Engineer: The target is the sulfurtransferase-like selenium metabolism protein YedF from Actinomycetota: MGKVVFICTDKIGQGDEELGRKLIGSFLYSLARTEPKPEAVLFMNAGVRLACEGSPALDDLRLLAEDGVAIKSCGTCLDYHALKDKLAIGEVGNMNDTAATFMAASDVVTIA

The starting nanobody, numbered sequentially along the chain, is: QLQLVESGGGLVQPGGSLRLSCEASGFTSILRRVYWYRQAPGKQRELVAFIRSGGGAGYADSVKGRFTISRDNAKNTVYLQMNSLRPEDTAIYYCVTLRYERRTLEPYWGKGTPVTVSS

Here is the predicted structure of the unmutated complex.
């Protein structure tokens, strides 16, 4: 299995929130348009918001999915944030499959 | 409305070459990942090659070194150059792309182009 990108935030890093939102948007924009591609992008915690209605990242996530990148969001996290019915792209993931994916991946690139 | 049209198939002798084309119509943007599959009579459909929007490509072991997938984004067209053809390459060849429809990722299949490799 190739690389997996694990995103558990909608704002990169501690610090300025506006900059953090710009940075995660810029990362996804670039990821959608460069090679190589990861096998999957996995969202947890606040990161699940990026795959939901109203997210500025939806177009770039659609491009990734159309290039064969799996997009999955943590079901527990969607429930906690009351976003289960707002998921706009990808599938709801479960922790058993996510753990198996992490252990099968050649590398996990974590954005926190 | 969204259609993939394969062309370039035909009858060819062993050792010959063919170039298949997969032309997209009705799409508002360039194709992203495109696959070539083939299905021989009485057999299951098998992956032959794929190409991503940025040109990264992969091949089935049975065709590595003989087939080359490429793309022309200005024409929204993907090609499969098939060299050193063998009777085992006889099949209907299909191109396939993925498109996000509403909330689901849907495959779009072409109708196929037949390739026959025979003396």
């Amino acid at each position: 299995m190739g690389k997996v990108v694990f995103i558990c935030t909608d704002k990169i890093g501690q610090g300025d929130e506006e900059l953090g939102r710009k940075l995660i948007g810029s990362f996804l924009y670039s990821l959608a348009r460069t090679e190589p591609k990861p096998e999957a992008v996995l969202f947890m915690n606040a990161g699940v918001r990026l795959a939901c209605e109203g997210s500025p990242a939806l177009d770039d996530l659609r491009l990734l999915a159309e290039d064969g990148v799996a997009i999955k969001s943590c079901g527990t996290c969607l429930d906690y944030h009351a976003l289960k019915d707002k998921l706009a792209i990808g599938e709801v993931g479960n922790m058993n499959d996510t753990a198996a994916t992490f252990m099968a991946a050649s590398d996990v690139v974590t954005i926190a | 409305q969204l259609q993939l049209v394969e062309s370039g198939g035909g009858l060819v002798q062993p050792g010959g070459s063919l170039r298949l084309s997969c032309e997209a119509s009705g799409f508002t943007s360039i194709l992203r990942r495109v696959y070539w599959y083939r299905q021989a009579p009485g057999k299951q459909r098998e992956l032959v090659a794929f190409i991503r929007s940025g040109g990264g490509a992969g091949y089935a072991d049975s065709v590595k070194g003989r087939f080359t997938i490429s793309r022309d984004n200005a024409k929204n067209t993907v090609y499969l150059q098939m060299n050193s053809l063998r009777p085992e390459d006889t099949a209907i060849y299909y191109c396939v792309t993925l498109r996000y429809e509403r909330r689901t990722l849907e495959p779009y299949w072409g109708k196929g182009t037949p390739v026959t490799v025979s003396s």

Analyst: However plausible they seem, all structures and binding effects here are computed rather than measured.

Engineer: What does G56S do in the binder's CDR2?

Analyst: Gly56 only grazes the target's Glu35. The replacement is predicted to be neutral, so the starting design remains the baseline. Serine makes no more contact than glycine. Elsewhere, binder Arg103 gains a salt bridge to target Glu53, while binder Arg52 loses its bridge to Glu35.

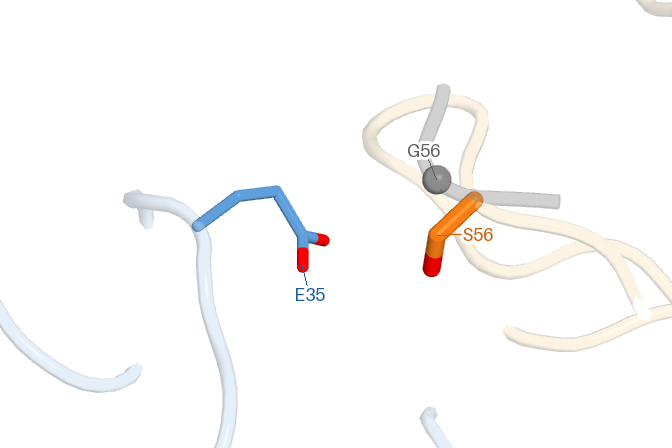
G56S beside target Glu35, with the old side chain gray, the new one orange and target residues blue. Throughout, dashed lines are the polar contacts of just the one model drawn; the text goes by what most predictions agree on, which may be fewer bonds.

Engineer: What about R32D, in CDR1?

Analyst: Arg32 forms a salt bridge with target Asp67, lies against Leu63, Glu66 and Asp67, and hydrogen-bonds to the target's Ala32 backbone, though it sits near the like charge of Lys37. The variant is a far poorer predicted binder. It cannot be placed reliably on the target, probably because a short, negative side chain is repelled by the two acidic residues.

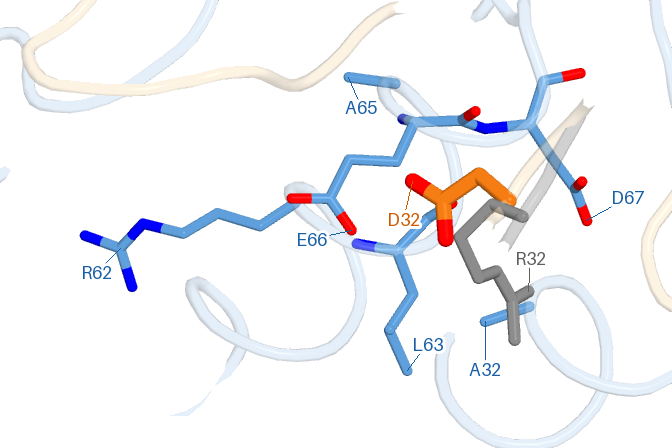
R32D laid onto the baseline's pose, with target Ala32, Leu63, Glu66 and Asp67.

Engineer: How does Y100I fare in CDR3?

Analyst: Tyr100 rests against the target's Arg62, Ala65, Glu66 and Ile89. Its backbone hydrogen-bonds to Glu66, and its hydroxyl to the backbone of target Gly90. Isoleucine is predicted to weaken binding greatly. No dependable bound arrangement emerges, suggesting that hydrophobicity alone cannot replace the ring's reach and polar tip.

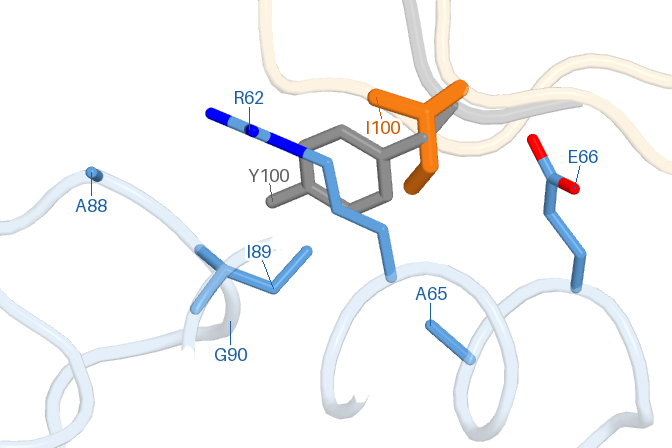
Y100I among target Arg62, Ala65, Glu66, Ile89 and Gly90.

Engineer: And P107K, further along CDR3?

Analyst: Pro107 has no lasting contact with the target. The replacement is predicted to be beneficial, and this variant becomes the baseline. Lysine has no lasting contact either, but binder Arg32 now hydrogen-bonds to the backbone of target Leu63, binder Leu98 meets Glu66, and binder Arg103 pairs with Glu53. The effect seems indirect, perhaps because removing proline's constraint lets the loop settle differently.

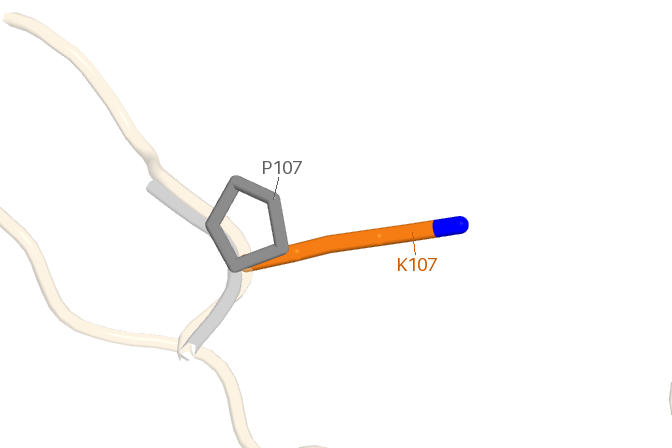
P107K, with no target residue close enough to be drawn.

Engineer: What happens with L98Q in the same loop?

Analyst: Leu98 leans on target Glu66. Glutamine is predicted to leave binding about the same and is not kept. It holds that contact and adds a hydrogen bond to the backbone of target Ala65. Losses elsewhere may offset this: binder Arg32 gives up its bond to Leu63, and binder Leu105 its contact with Ala65.

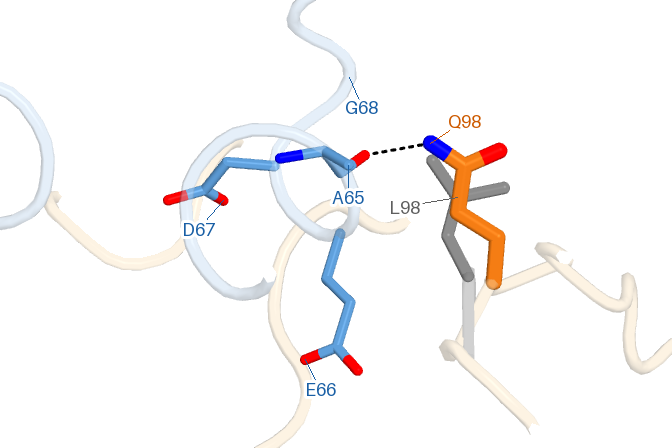
L98Q with target Ala65, Glu66, Asp67 and Gly68.

Engineer: What does G54Y do in CDR2?

Analyst: The backbone of Gly54 hydrogen-bonds to target Glu35. This variant is a poorer predicted binder. Tyrosine lies against the target's Arg33 and Glu35, but the hydrogen bond is gone. Glycine may allow a close approach or backbone shape that larger residues cannot match.

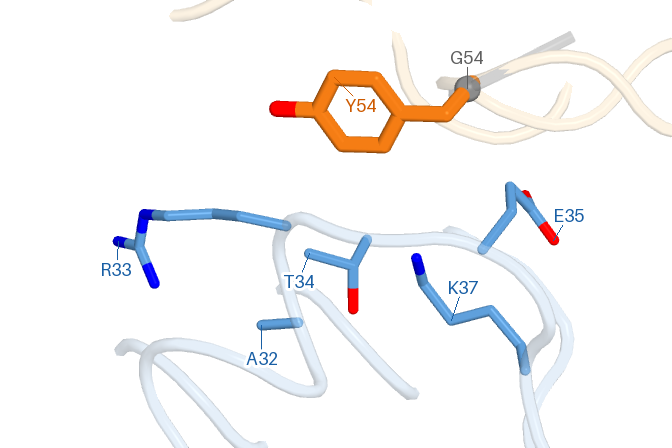
G54Y near target Arg33, Thr34, Glu35 and Lys37.

Engineer: How about changing CDR1 and CDR2 together, with R33N/S53R?

Analyst: Binder Arg33 hydrogen-bonds with target Glu66 and Asp67, largely through its backbone, and touches Asp67 and Gly68. Binder Ser53 bonds to Asp67 through both backbone and hydroxyl. The pair is predicted to be deleterious. Asn33 bonds only to the Glu66 backbone, while Arg53 keeps the backbone bond to Asp67 and reaches target Ala32 and Leu63. Binder Arg32 loses its bonds to those two and gains a salt bridge to Glu66, and binder Tyr35 gains bonds to the target backbone. The rearranged network apparently fits less well, but neither replacement can be blamed alone.

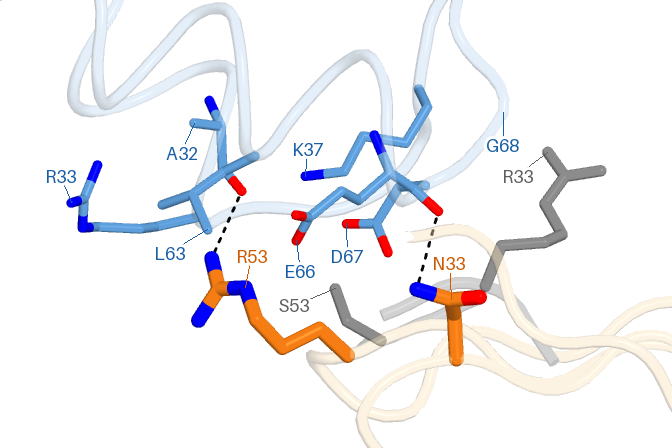
R33N/S53R with target Ala32, Leu63, Glu66, Asp67 and Gly68.

Engineer: What comes of Y100V?

Analyst: Tyr100 still spans the target from Arg62 on the helix to Ile89 and Gly90 in a loop. Valine is predicted to weaken binding. It retains the backbone bond to target Glu66 and touches Glu66 and Ile89, but misses Arg62, Ala65 and Gly90. Binder Arg103 also loses its links to target Glu53 and Asp85. Valine is probably too short to cover this surface.

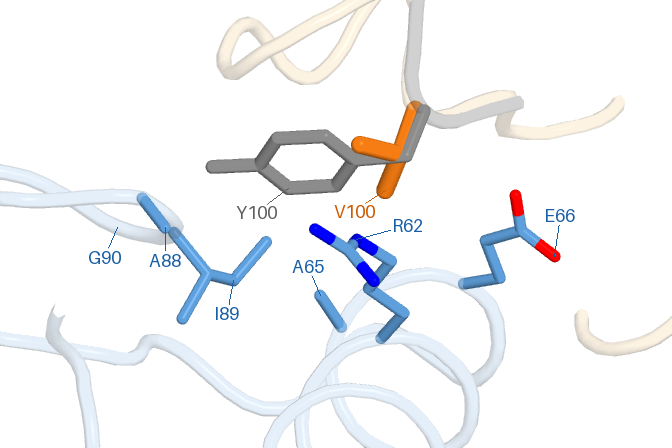
Y100V among target Arg62, Ala65, Glu66, Ala88, Ile89 and Gly90.

Engineer: And R32Y?

Analyst: In this baseline, Arg32 bonds to the backbones of target Ala32 and Leu63 while pairing with Asp67. Tyrosine is predicted to be strongly deleterious. There is no trustworthy pose to inspect, but a large, rigid ring may fit badly where the flexible arginine lay.

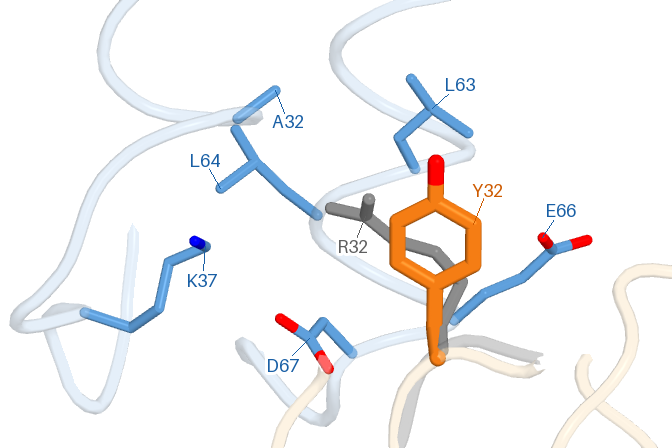
R32Y with target Ala32, Lys37, Leu63, Glu66 and Asp67.

Engineer: What does R32T give at that position?

Analyst: Besides its polar bonds, Arg32 runs along target Leu63, Glu66 and Asp67. The threonine variant is a much poorer predicted binder. Its placement on the target is uncertain, and I infer that a short, branched side chain cannot reach those partners.

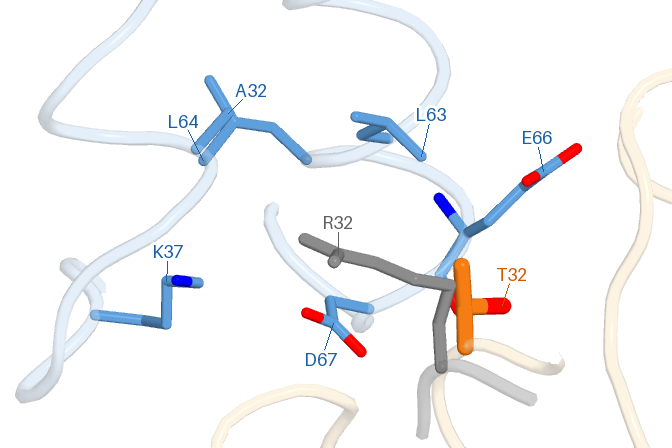
R32T with target Ala32, Lys37, Leu63, Glu66 and Asp67.

Engineer: Back in CDR2, what about R52T?

Analyst: Arg52 forms a salt bridge with target Glu35 and touches Lys37 and Asp67. Threonine is predicted to strengthen binding, and it joins P107K in the baseline. It hydrogen-bonds to Glu35 and still touches Lys37. A small, neutral hydroxyl may suit this mixed-charge patch, engaging the acid without bringing a positive charge near the lysine.

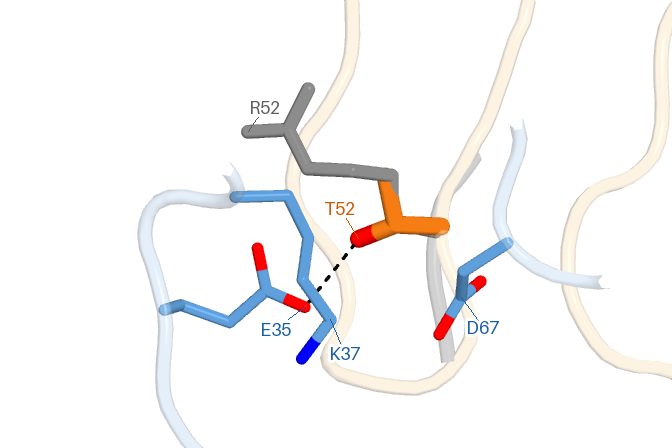
R52T beside target Glu35, Lys37 and Asp67.

Engineer: How does G54D compare with that baseline?

Analyst: Gly54 still offers its backbone to target Glu35. Aspartate is predicted to weaken binding sharply. It puts a negative charge against Glu35 and loses the hydrogen bond, while neighboring binder Ser53 loses its backbone bond to target Asp67. Repulsion probably adds to the cost of giving up glycine.

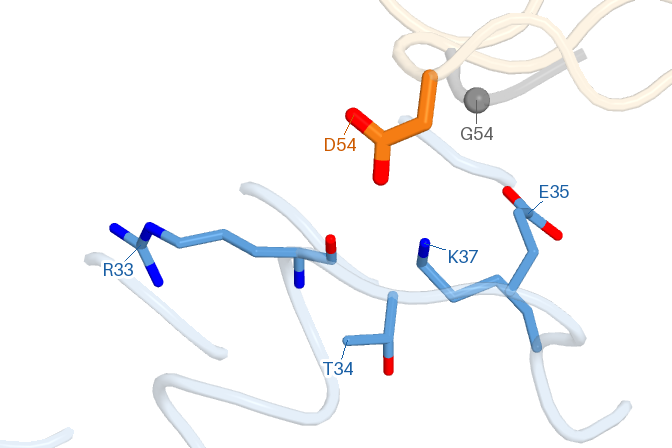
G54D near target Arg33, Thr34, Glu35 and Lys37.

Engineer: What happens with R33A/L98Q?

Analyst: Binder Arg33 engages target Glu66, Asp67 and Gly68, and binder Leu98 touches Glu66. The variant is a better predicted binder, so both replacements enter the baseline. Ala33 preserves the backbone bonds to Glu66 and Asp67, Gln98 bonds to the backbone of target Ala65, and binder Arg32 is no longer close to the positive target Lys37. Since L98Q alone is predicted to be neutral on an earlier baseline, trimming position 33 may be what helps, but no variant isolates it.

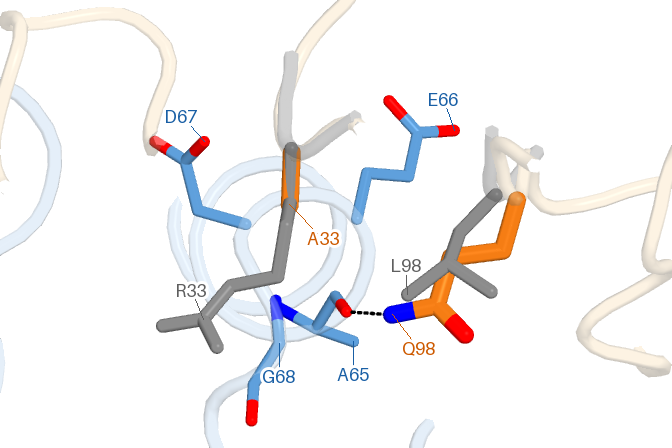
R33A/L98Q with target Ala65, Glu66, Asp67 and Gly68.

Engineer: And S53Y?

Analyst: Ser53 holds target Asp67 through its backbone and hydroxyl. Tyrosine is predicted to be neutral, so serine stays. The backbone bond survives, suggesting that the serine hydroxyl is dispensable. Bonds from binder Arg32 to target Leu63 and from binder Gly54 to target Glu35 disappear without evident cost.

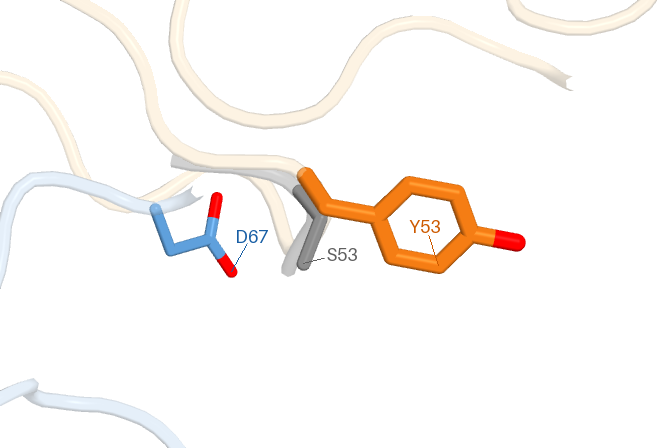
S53Y beside target Asp67.

Engineer: What does A33Y do in CDR1?

Analyst: Ala33 sits against target Asp67, with its backbone bonded to Glu66 and Asp67. The replacement is predicted to be highly deleterious. No convincing complex emerges. A stiff ring may obstruct this close backbone approach, whereas alanine is small and arginine can bend away.

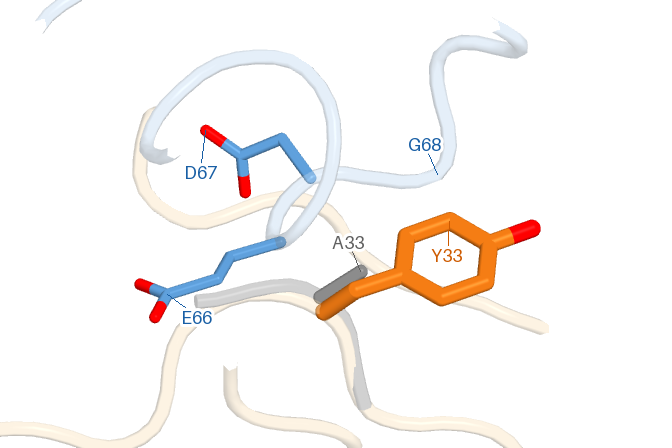
A33Y with target Glu66, Asp67 and Gly68.

Engineer: How does G56Y fare?

Analyst: Gly56 scarcely reaches target Glu35. The variant is neither a better nor a poorer predicted binder, and the baseline stands. Tyrosine rests on target Glu35 and Pro36, while binder Arg32 loses its bond to target Ala32. With serine also tolerated, position 56 looks peripheral.

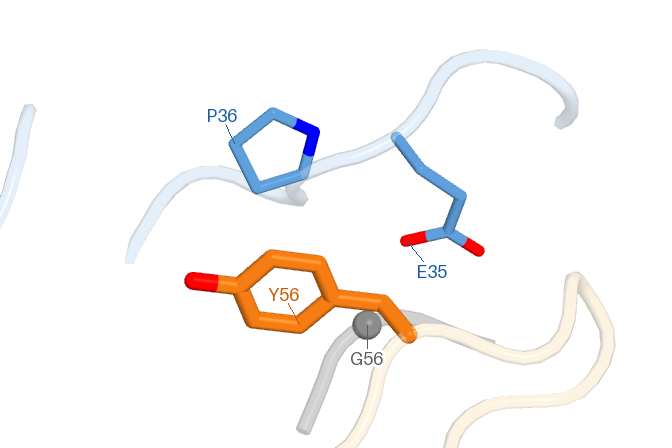
G56Y beside target Glu35 and Pro36.

Engineer: What about L105Y, in CDR3?

Analyst: Leu105 lies against target Glu66. Tyrosine makes this a far poorer predicted binder. It contacts target Ala65 instead, while binder Tyr100 loses Ala65 and binder Arg103 loses its bond to the backbone of target Asp85. The larger ring may crowd its own loop out of position.

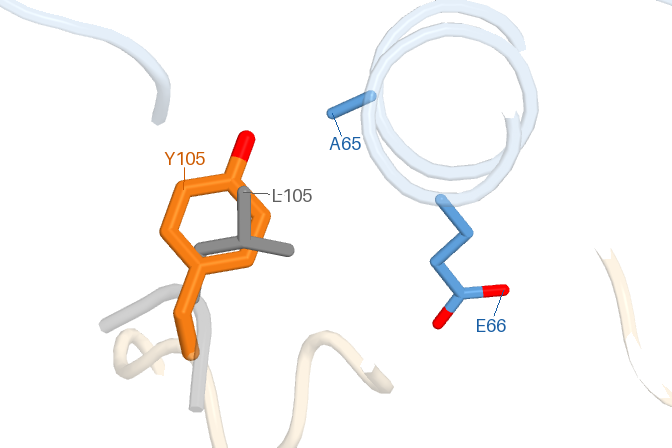
L105Y with target Ala65 and Glu66.

Engineer: And Q98K?

Analyst: Gln98 bonds to the backbone of target Ala65 and touches Glu66. Lysine is predicted to be neutral and is not adopted. It only brushes Glu66, forming no salt bridge, and binder Arg32 again lies near target Lys37. The glutamine's hydrogen bond therefore seems to contribute little.

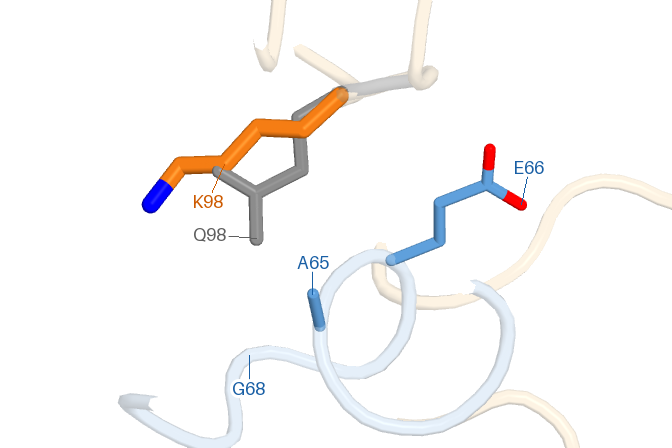
Q98K near target Ala65, Glu66 and Gly68.

Engineer: What does R32H do?

Analyst: Arg32 has its salt bridge to target Asp67, its bonds to the Ala32 and Leu63 backbones, and its packing along the helix. Histidine is predicted to leave binding about unchanged, and arginine stays. It touches target Leu63 and Glu66 and hydrogen-bonds to Glu66, while binder Gly54 loses its bond to Glu35. The salt bridge thus appears replaceable when a side chain can both fit against the helix and bond to it.

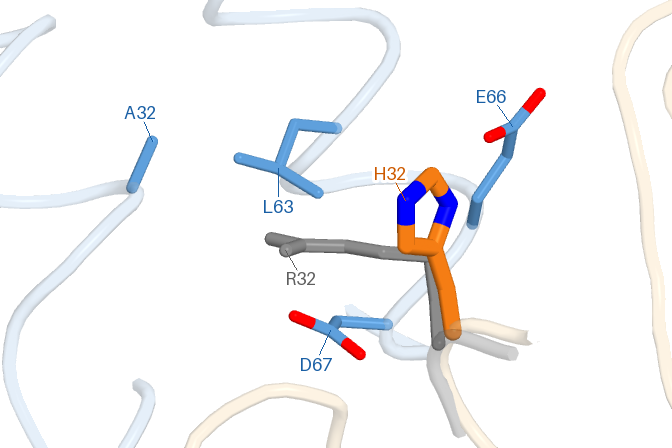
R32H with target Ala32, Leu63, Glu66 and Asp67.

Engineer: Which design is best overall?

Analyst: The one carrying R33A/R52T/L98Q/P107K. It is a far better predicted binder than the start, and its interface is modelled with confidence. Its sequence is: QLQLVESGGGLVQPGGSLRLSCEASGFTSILRAVYWYRQAPGKQRELVAFITSGGGAGYADSVKGRFTISRDNAKNTVYLQMNSLRPEDTAIYYCVTQRYERRTLEKYWGKGTPVTVSS

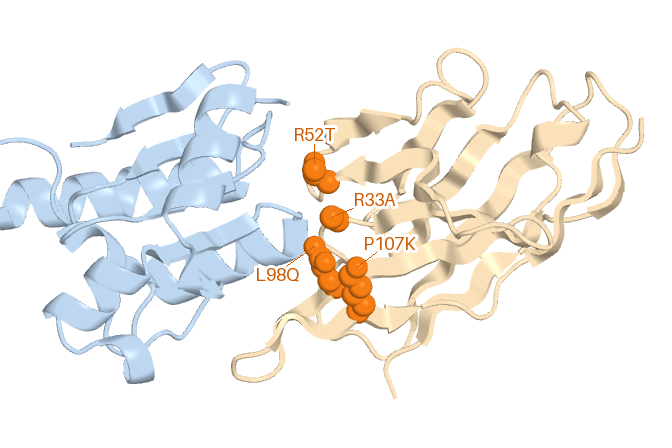
The whole final complex, with the target pale blue, the binder pale orange and the side chains that differ from the start as orange spheres.

Engineer: So what does this target want from a binder?

Analyst: The predictions favor a grip on the target helix from Arg62 to Asp67, especially its acidic Glu66 and Asp67. In CDR1, position 32 needs a side chain that both packs and hydrogen-bonds there, either arginine or histidine. Position 33 works mainly through its backbone, so alanine suffices.

In CDR2, they favor a small, polar threonine at 52 and glycine at 54, both bonding to target Glu35, with the backbone of 53 holding Asp67. In CDR3, they favor tyrosine at 100, linking the helix to target Ile89 and Gly90, and leucine at 105. Binder Arg103 reaches target Glu53 and Asp85, though no variant tests it. Lysine is preferred to proline at 107, apparently indirectly, while binder positions 53, 56 and 98 tolerate some variety.

They disfavor acidic residues at 32 or 54, tyrosine at 32, 33, 54 or 105, and short, branched side chains at 32 or 100. An added contact alone is no sign of stronger predicted binding, because a replacement can gain one while disturbing those its neighbors make.